Client: The target is the THUMP domain of a probable tRNA sulfurtransferase from Streptococcus mutans serotype c. What chemical problem does this site pose for a nanobody?

Consultant: Its helices and loops mix charged, polar and greasy side chains at close quarters, so a binder has to cover nonpolar surface without leaving buried polar groups unpaired. All structures and binding effects discussed here are computed, not measured.

Client: The target sequence is: VPVAESLKQIFGIQAFSPSYKVEKSVPALEKAVQAIMVELHHEGLTFKISSKRSDHQFELDSRELNQVLGSAVFAVLPDIKAQMNHPNVNLKVEIREEAAYLSYEN

The starting nanobody is: EVQLVESGGGVVQPGRSLRLSCAASGFIFRYFEMHWVRQAPGKGLEWIGNIWSSGLANYNPSLKSLVTISRDDSTNTLYLQMNSLRAEDTAIYYCARLVQGYGGDYEFSYWGKGTLVTVSS

In silico complex, binder last:
């Protein structure tokens, strides 16, 4: 059973995809979003990166992080399409004091 | 404030080579993909290529054999090497930090003011 299926039952998570704990660094986040999107990708899939920071000392702001992580996805999936309204995958990234957390809805 | 400043343009004879530079400031350059775009007189914008933060570059197929994009993250500088220049390469050359295929209210594209390259005998 994929980790995503086991975590769908966690109370309080809307849209109910797994939450991944990731090292709080740009290179680690790039690799994580690439791995997730490669796993999910099929022809015609659309995506969006939605970042927020509860740790305001992180070196990139949310707009910069969206661009940088989106670029990382395009680097490994050059034909994928981004879509801001109603994407098939909304990949959420939260930068907290202790770590970064990734989750998605499909 | 994001700033991109191109340099290295000028008048050059056909067949010669030219290297353009783009000095970046106001953001953490090493994390961002960067682009070169040109506009010949009376024509629309033509994408030349991009370079990822990794250093891998992709090129417009029609220009692939004529150009090389590189970056130096220690000096926050983007480069465009152009070889065997032709009169049709006369254009304003822009560096840019573009939102590639990623639309919406959350992302911005930034452009330099450009540097003019004139290829003439």
């Amino acid at each position: 059973v994929p980790v995503a299926e086991s975590l769908k039952q966690i109370f309080g998570i809307q849209a109910f995809s797994p939450s991944y704990k990731v090292e709080k660094s740009v290179p680690a986040l790039e690799k994580a979003v690439q791995a997730i999107m490669v796993e999910l990708h099929h022809e015609g899939l659309t995506f969006k990166i939605s970042s927020k920071r509860s740790d305001h000392q992180f070196e990139l702001d949310s707009r910069e992080l969206n661009q940088v992580l989106g670029s990382a996805v395009f680097a490994v999936l050059p034909d994928i399409k981004a879509q801001m309204n109603h994407p098939n995958v909304n990949l959420k990234v939260e930068i907290r004091e202790e770590a970064a957390y990734l989750s998605y809805e499909n | 404030e994001v700033q991109l400043v191109e340099s290295g343009g000028g008048v050059v004879q056909p067949g010669r080579s030219l290297r353009l530079s783009c000095a970046a400031s106001g953001f953490i350059f090493r994390y961002f993909e960067m682009h070169w775009v040109r506009q010949a007189p009376g024509k629309g914008l033509e994408w030349i290529g991009n370079i990822w933060s990794s250093g891998l570059a992709n090129y417009n197929p029609s220009l692939k054999s004529l150009v090389t994009i590189s970056r130096d993250d220690s000096t926050n500088t983007l480069y465009l090497q152009m070889n065997s220049l032709r009169a049709e390469d006369t254009a304003i050359y822009y560096c840019a930090r573009l939102v590639q295929g990623y639309g919406g209210d959350y992302e911005f594209s930034y452009w330099g003011k450009g540097t003019l390259v004139t290829v003439s005998s």

Numbering runs sequentially along each chain, with no antibody scheme. In the binder's CDR3, Glu107 rests against target Gln67. What does Glu107Phe do?

Consultant: It is predicted to weaken binding, so the start remains the working design. The variant has no reliable modelled pose, but a phenyl ring may be a poor match for the polar surroundings of target Gln67 and Arg63.

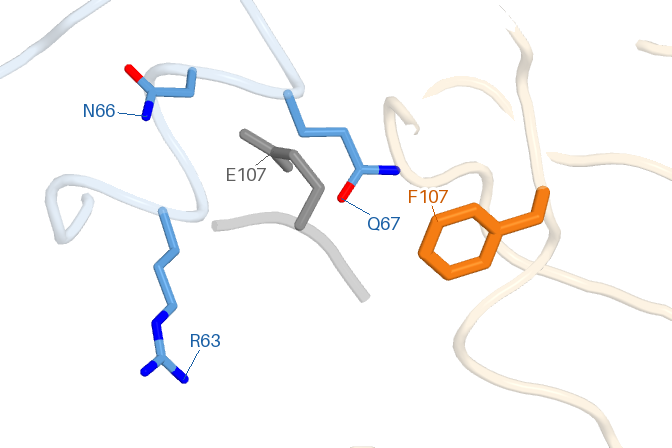
Glu107Phe is overlaid on the earlier pose, with the old side chain gray, the new one orange, and target Arg63, Asn66 and Gln67 blue. Each close-up shows one of several predicted models, with close polar atoms joined by dashes; some don't hold up in repeat predictions, and the text doesn't count them.

Client: Binder Tyr102, also in CDR3, lies against target Ala82 and Met84. How about Tyr102Leu?

Consultant: That design is predicted to bind worse and is set aside. Its placement is uncertain, though the shorter, branched leucine may struggle to reach that target loop.

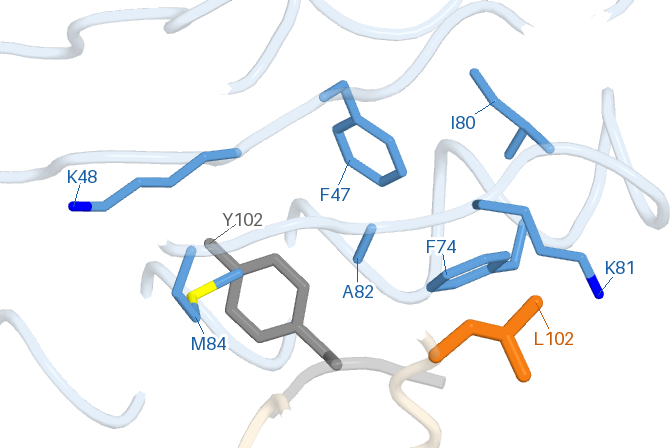
Tyr102Leu is overlaid on the earlier pose near target Phe74, Ala82 and Met84.

Client: Binder Phe27 in CDR1 grazes target Glu64, and Gly101 in CDR3 just brushes target Phe74 and Ala82. What about Phe27Leu with Gly101Tyr?

Consultant: Predicted affinity decreases sharply, and neither is kept. No dependable pose emerges. Tyrosine might crowd CDR3, or leucine might support CDR1 less well, but the two effects cannot be separated.

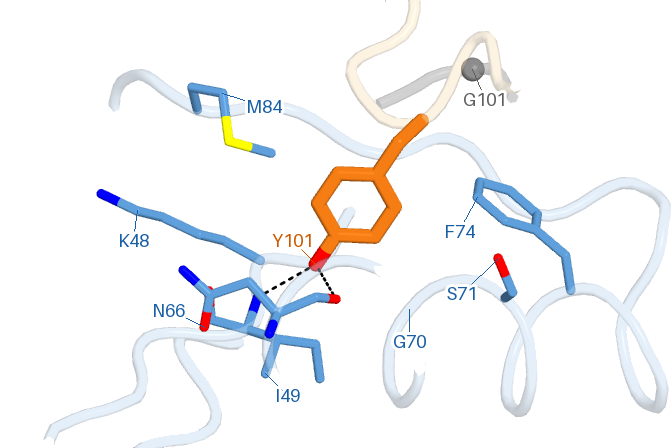
Gly101Tyr is shown with target residues including Ile49, Ser71, Phe74 and Met84.

Client: In CDR1, Ile28 touches target Glu59 and Leu60, while Arg30 forms a salt bridge with that glutamate. How do Ile28His and Arg30Asn fare together?

Consultant: They come out behind in the prediction and are dropped. The new contacts are unclear. Giving up a nonpolar contact, a charge pair or both could account for the loss.

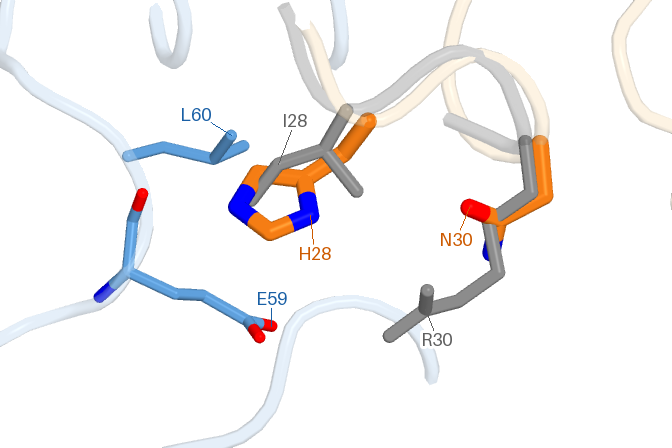
Ile28His and Arg30Asn appear beside target Glu59 and Leu60.

Client: Phe108 in CDR3 leans on target Arg63. What happens with Phe108Asp?

Consultant: Predicted affinity increases greatly, and this becomes the working design. Binder Asp108 makes a salt bridge with target Arg63. A small polar residue probably suits this charged spot better than a bulky ring, although this comparison cannot say how much the charge itself contributes.

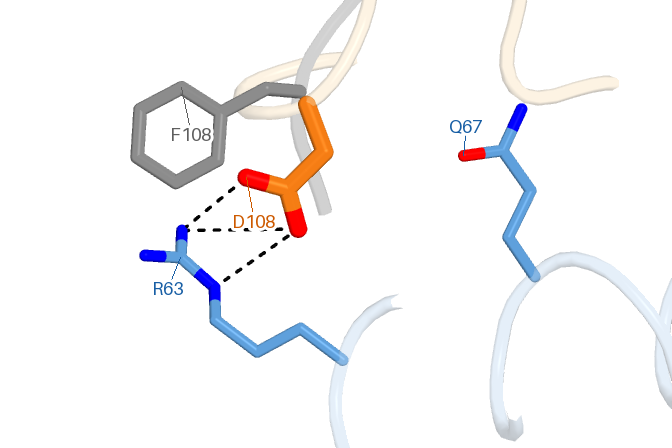
Phe108Asp is shown with target Arg63 and Gln67.

Client: Trp52 in CDR2 covers Ser71, Phe74 and Ala75 on a target helix. And Trp52Phe?

Consultant: It is predicted to bind far better and is carried forward. Binder Phe52 keeps target Phe74 and Ala75 but leaves Ser71, while binder Tyr102 gains contact with target Gln83. The smaller ring plausibly fits the nonpolar patch with less crowding, letting the nanobody settle differently.

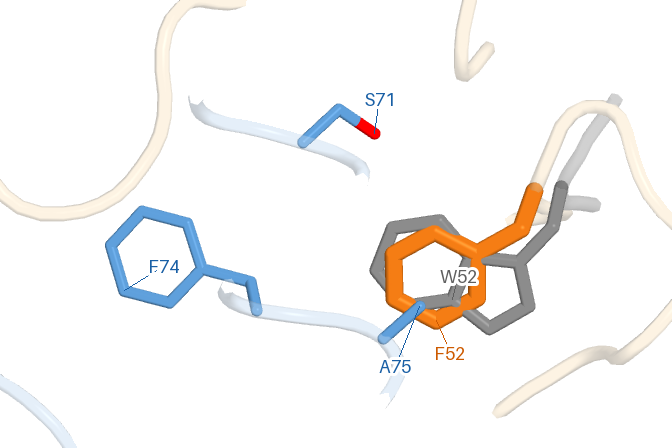
Trp52Phe faces target Ser71, Phe74 and Ala75.

Client: Phe32 in CDR1 now nestles among target Leu60, Glu64, Gln67 and Val68, and Arg97 in CDR3 hydrogen-bonds to that Gln67. What of Phe32Ile plus Arg97Gly?

Consultant: The pair is predicted to be very damaging, so the working design stands. The variant cannot be placed with confidence. It presumably loses ring packing and a hydrogen bond, and glycine may loosen the loop, but neither mutation can be blamed alone.

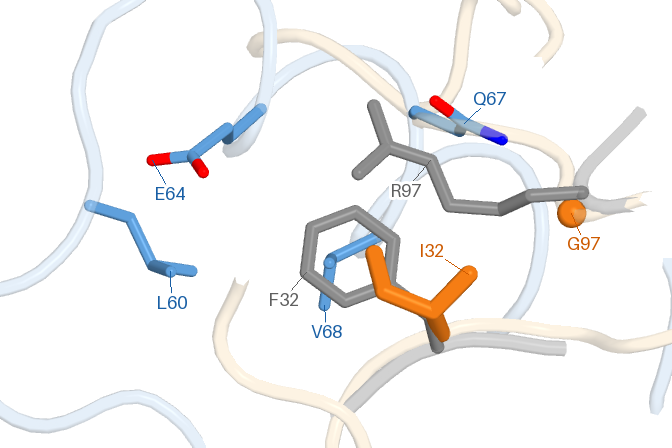
Phe32Ile and Arg97Gly are overlaid on the earlier pose beside target Leu60, Glu64, Gln67 and Val68.

Client: Binder Tyr102 currently spans target Ala82, Gln83 and Met84. What does Tyr102Met give?

Consultant: Predicted affinity is about unchanged, and tyrosine stays. The methionine touches only target Met84, while binder Glu107 gains a salt bridge with target Arg63, which may compensate. Methionine's long, flexible chain may also reach where leucine cannot, though the two are judged in different backgrounds.

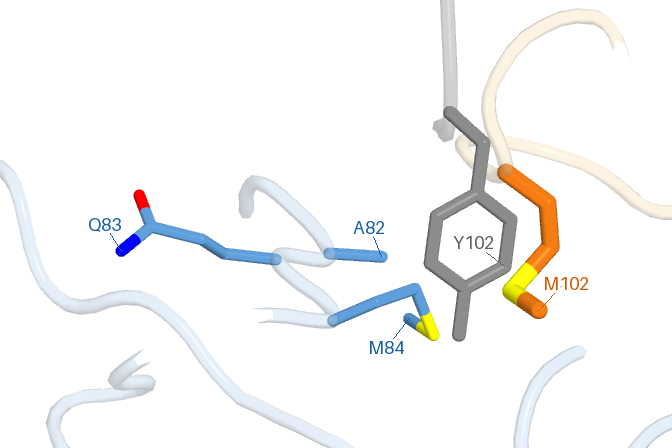
Tyr102Met appears with target Ala82, Gln83 and Met84.

Client: Gly104 and Asp105 in CDR3 make no lasting contact with the target. What about Gly104Asp with Asp105Tyr?

Consultant: Together they are predicted to strengthen binding, and both enter the working design. Neither new side chain steadily touches the target, but binder Gly101 gains a backbone-to-backbone hydrogen bond with target Ala82. That suggests an indirect effect through loop shape, with the credit belonging to the pair.

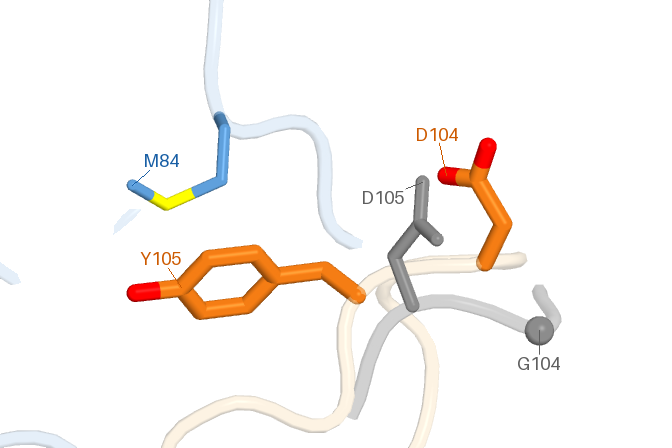
Gly104Asp and Asp105Tyr are shown with target Met84.

Client: Binder Tyr105 has no steady partner, then. How does Tyr105Phe compare?

Consultant: It comes out level in the prediction, so Tyr105 is retained. The phenylalanine settles against target Met84 without evident benefit, and the tyrosine hydroxyl appears to matter little.

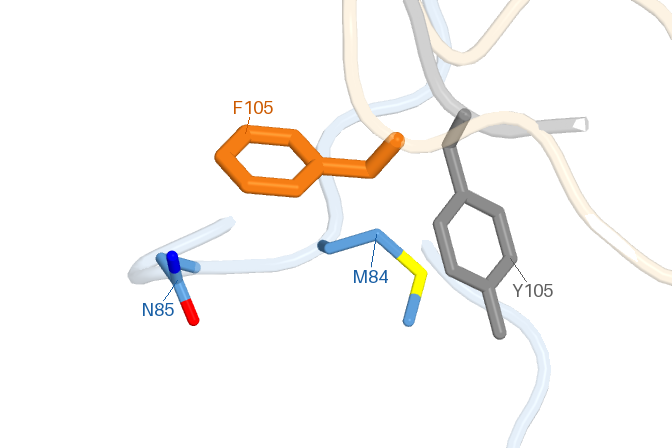
Tyr105Phe is drawn near target Met84 and Asn85.

Client: Glu33 in CDR1 touches and hydrogen-bonds to target Ser71, and binder Phe52 sits on target Phe74 and Ala75. What follows from Glu33Leu with Phe52Ile?

Consultant: This design is predicted to bind far worse and is discarded. Neither new residue holds a contact. Binder Ile28 picks up target Leu60 and binder Arg30 pairs with target Glu59, but CDR3 loses ground: Val99 leaves target Gln67, and Gly101 and Tyr102 both let go of target Ala82. Losing the grip on the helix may shift the whole nanobody, with each mutation's share unknown.

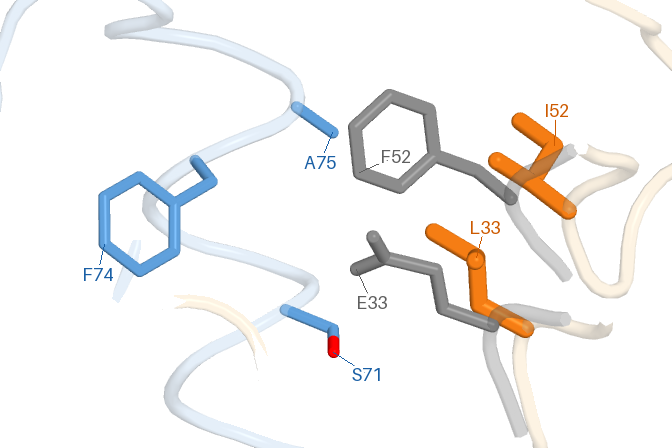
Glu33Leu and Phe52Ile are shown with target Ser71, Phe74 and Ala75.

Client: Ser53 in CDR2 only skims target Glu30. What about Ser53Tyr?

Consultant: It is predicted to be tolerated, with no real gain, and serine stays. The tyrosine lies against target Glu30 and Ala72 and hydrogen-bonds to target Gln34. The added contacts do not explain the flat result, unless stripping water from polar groups offsets them.

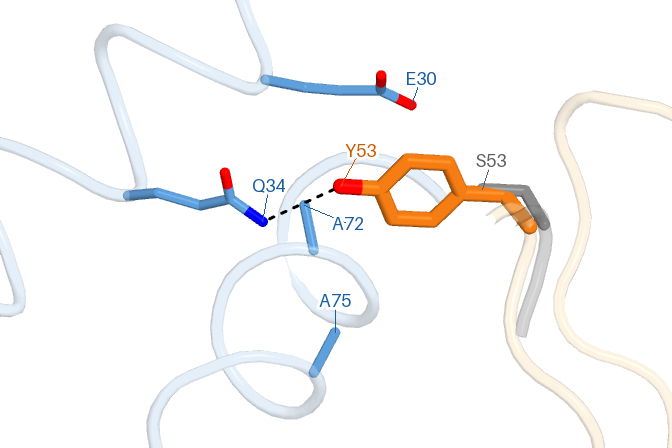
Ser53Tyr appears among target Glu30, Gln34, Ala72 and Ala75.

Client: Gln100 in CDR3 rests on target Phe74. How does Gln100Pro do?

Consultant: It is predicted to bind about equally well and is not adopted. Proline hardly reaches Phe74, but binder Val99 gains target Ser71 and Phe74, and binder Tyr102 gains target Ile49. Meanwhile binder Phe32 loses target Gln67, and the backbone hydrogen bonds from binder Leu98 and Gly101 disappear. The gains and losses seem to cancel.

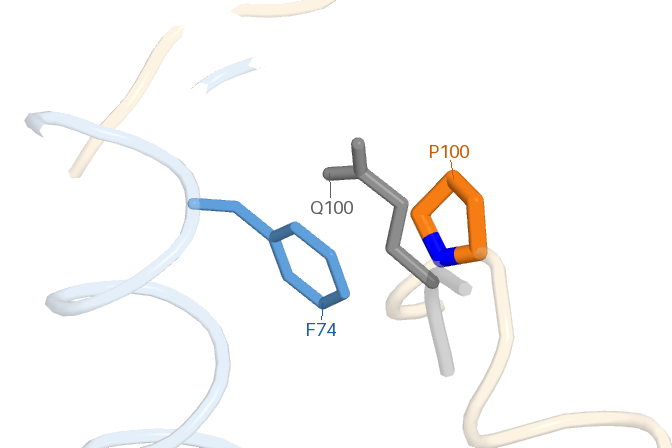
Gln100Pro is shown beside target Phe74.

Client: Back to binder Glu33 and its hydrogen bond with target Ser71. What does Glu33Ser do?

Consultant: Predicted affinity decreases, so glutamate remains. Serine makes only marginal contact with Ser71. It can form hydrogen bonds, but is probably too short to make this one.

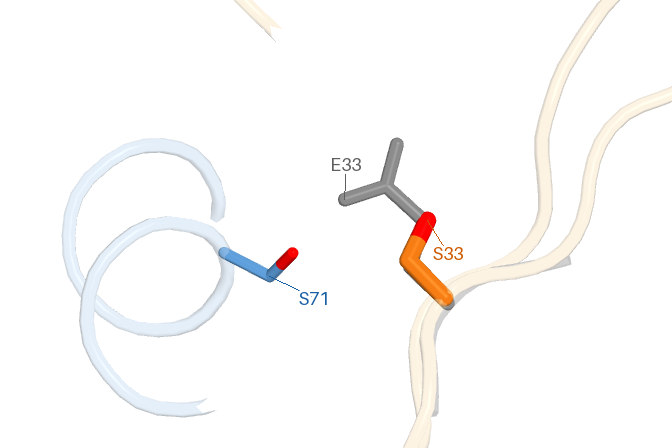
Glu33Ser is drawn opposite target Ser71.

Client: Binder Gln100 contacts target Phe74, and binder Asp108 both touches and forms a salt bridge with target Arg63. What about Gln100Arg with Asp108Asn?

Consultant: The prediction is essentially a tie, leaving the working design as it is. Arginine still lies on Phe74, but asparagine has no steady partner. Binder Gly101 loses its bond to target Ala82, and binder Tyr102 loses target Ala82 and Gln83. Either arginine compensates, or much of the predicted benefit of Phe108Asp comes from removing the ring.

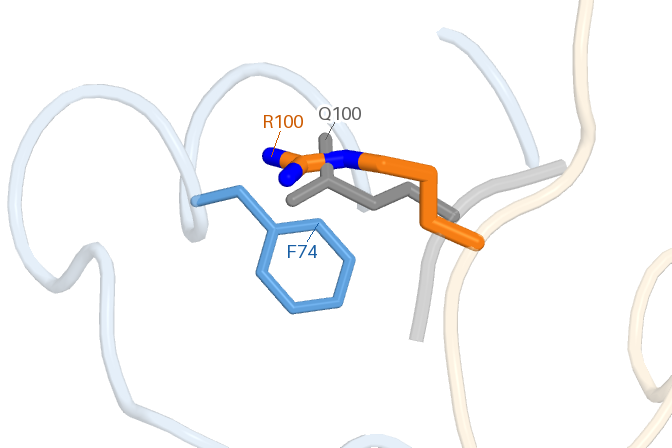
Gln100Arg appears next to target Phe74.

Client: With binder Phe52 against target Phe74 and Ala75, what does Phe52Trp do in this background?

Consultant: It comes out far behind in the prediction, and phenylalanine stays. Tryptophan again touches target Ser71 as well as Phe74 and Ala75. This agrees with the earlier comparison and suggests that the larger ring is too bulky here.

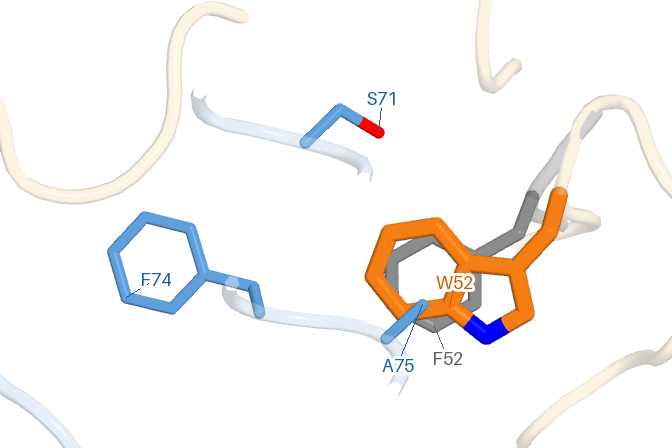
Phe52Trp is shown against target Ser71, Phe74 and Ala75.

Client: Which design is best overall?

Consultant: The one carrying Trp52Phe, Gly104Asp, Asp105Tyr and Phe108Asp. It is predicted to bind far better than the start, and its interface is modelled with confidence.

Its sequence is: EVQLVESGGGVVQPGRSLRLSCAASGFIFRYFEMHWVRQAPGKGLEWIGNIFSSGLANYNPSLKSLVTISRDDSTNTLYLQMNSLRAEDTAIYYCARLVQGYGDYYEDSYWGKGTLVTVSS

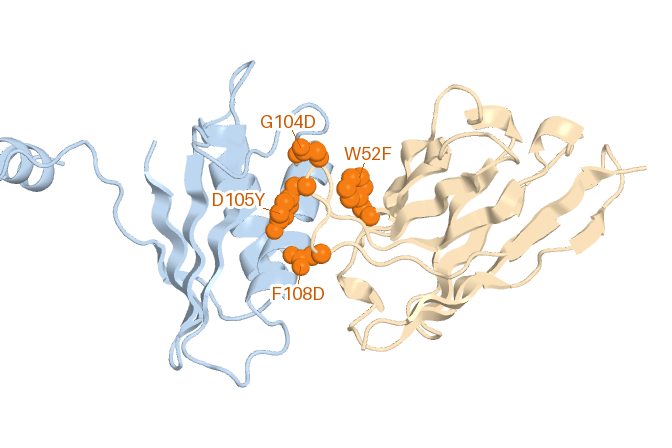
The whole final complex shows the target in pale blue and the binder in pale orange, with side chains that differ from the start as orange spheres.

Client: So what does this target want from a binder?

Consultant: The predictions favor a modest aromatic ring at binder position 52, against target Phe74 and Ala75, and a small polar residue at 108, with aspartate pairing with target Arg63. At 33 they favor a hydrogen-bonding side chain long enough to reach target Ser71.

In the modelled interface, binder Tyr31 and Phe32 lay their rings over target Leu60 and Val68, while binder Arg97 and the Leu98 backbone hydrogen-bond to target Gln67. A long side chain at binder 102, tyrosine or methionine, reaches target Met84. Binder Asp104 together with an aromatic residue at 105 seems to help through loop shape, and positions 53 and 100 allow some variation.

The predictions argue against tryptophan at binder 52, phenylalanine at 107 or 108, leucine at 102 and serine at 33. They also disfavor the paired mutations at 27 and 101, 28 and 30, 32 and 97, and 33 and 52. Matching each spot's size and polarity appears to count for more than adding contacts.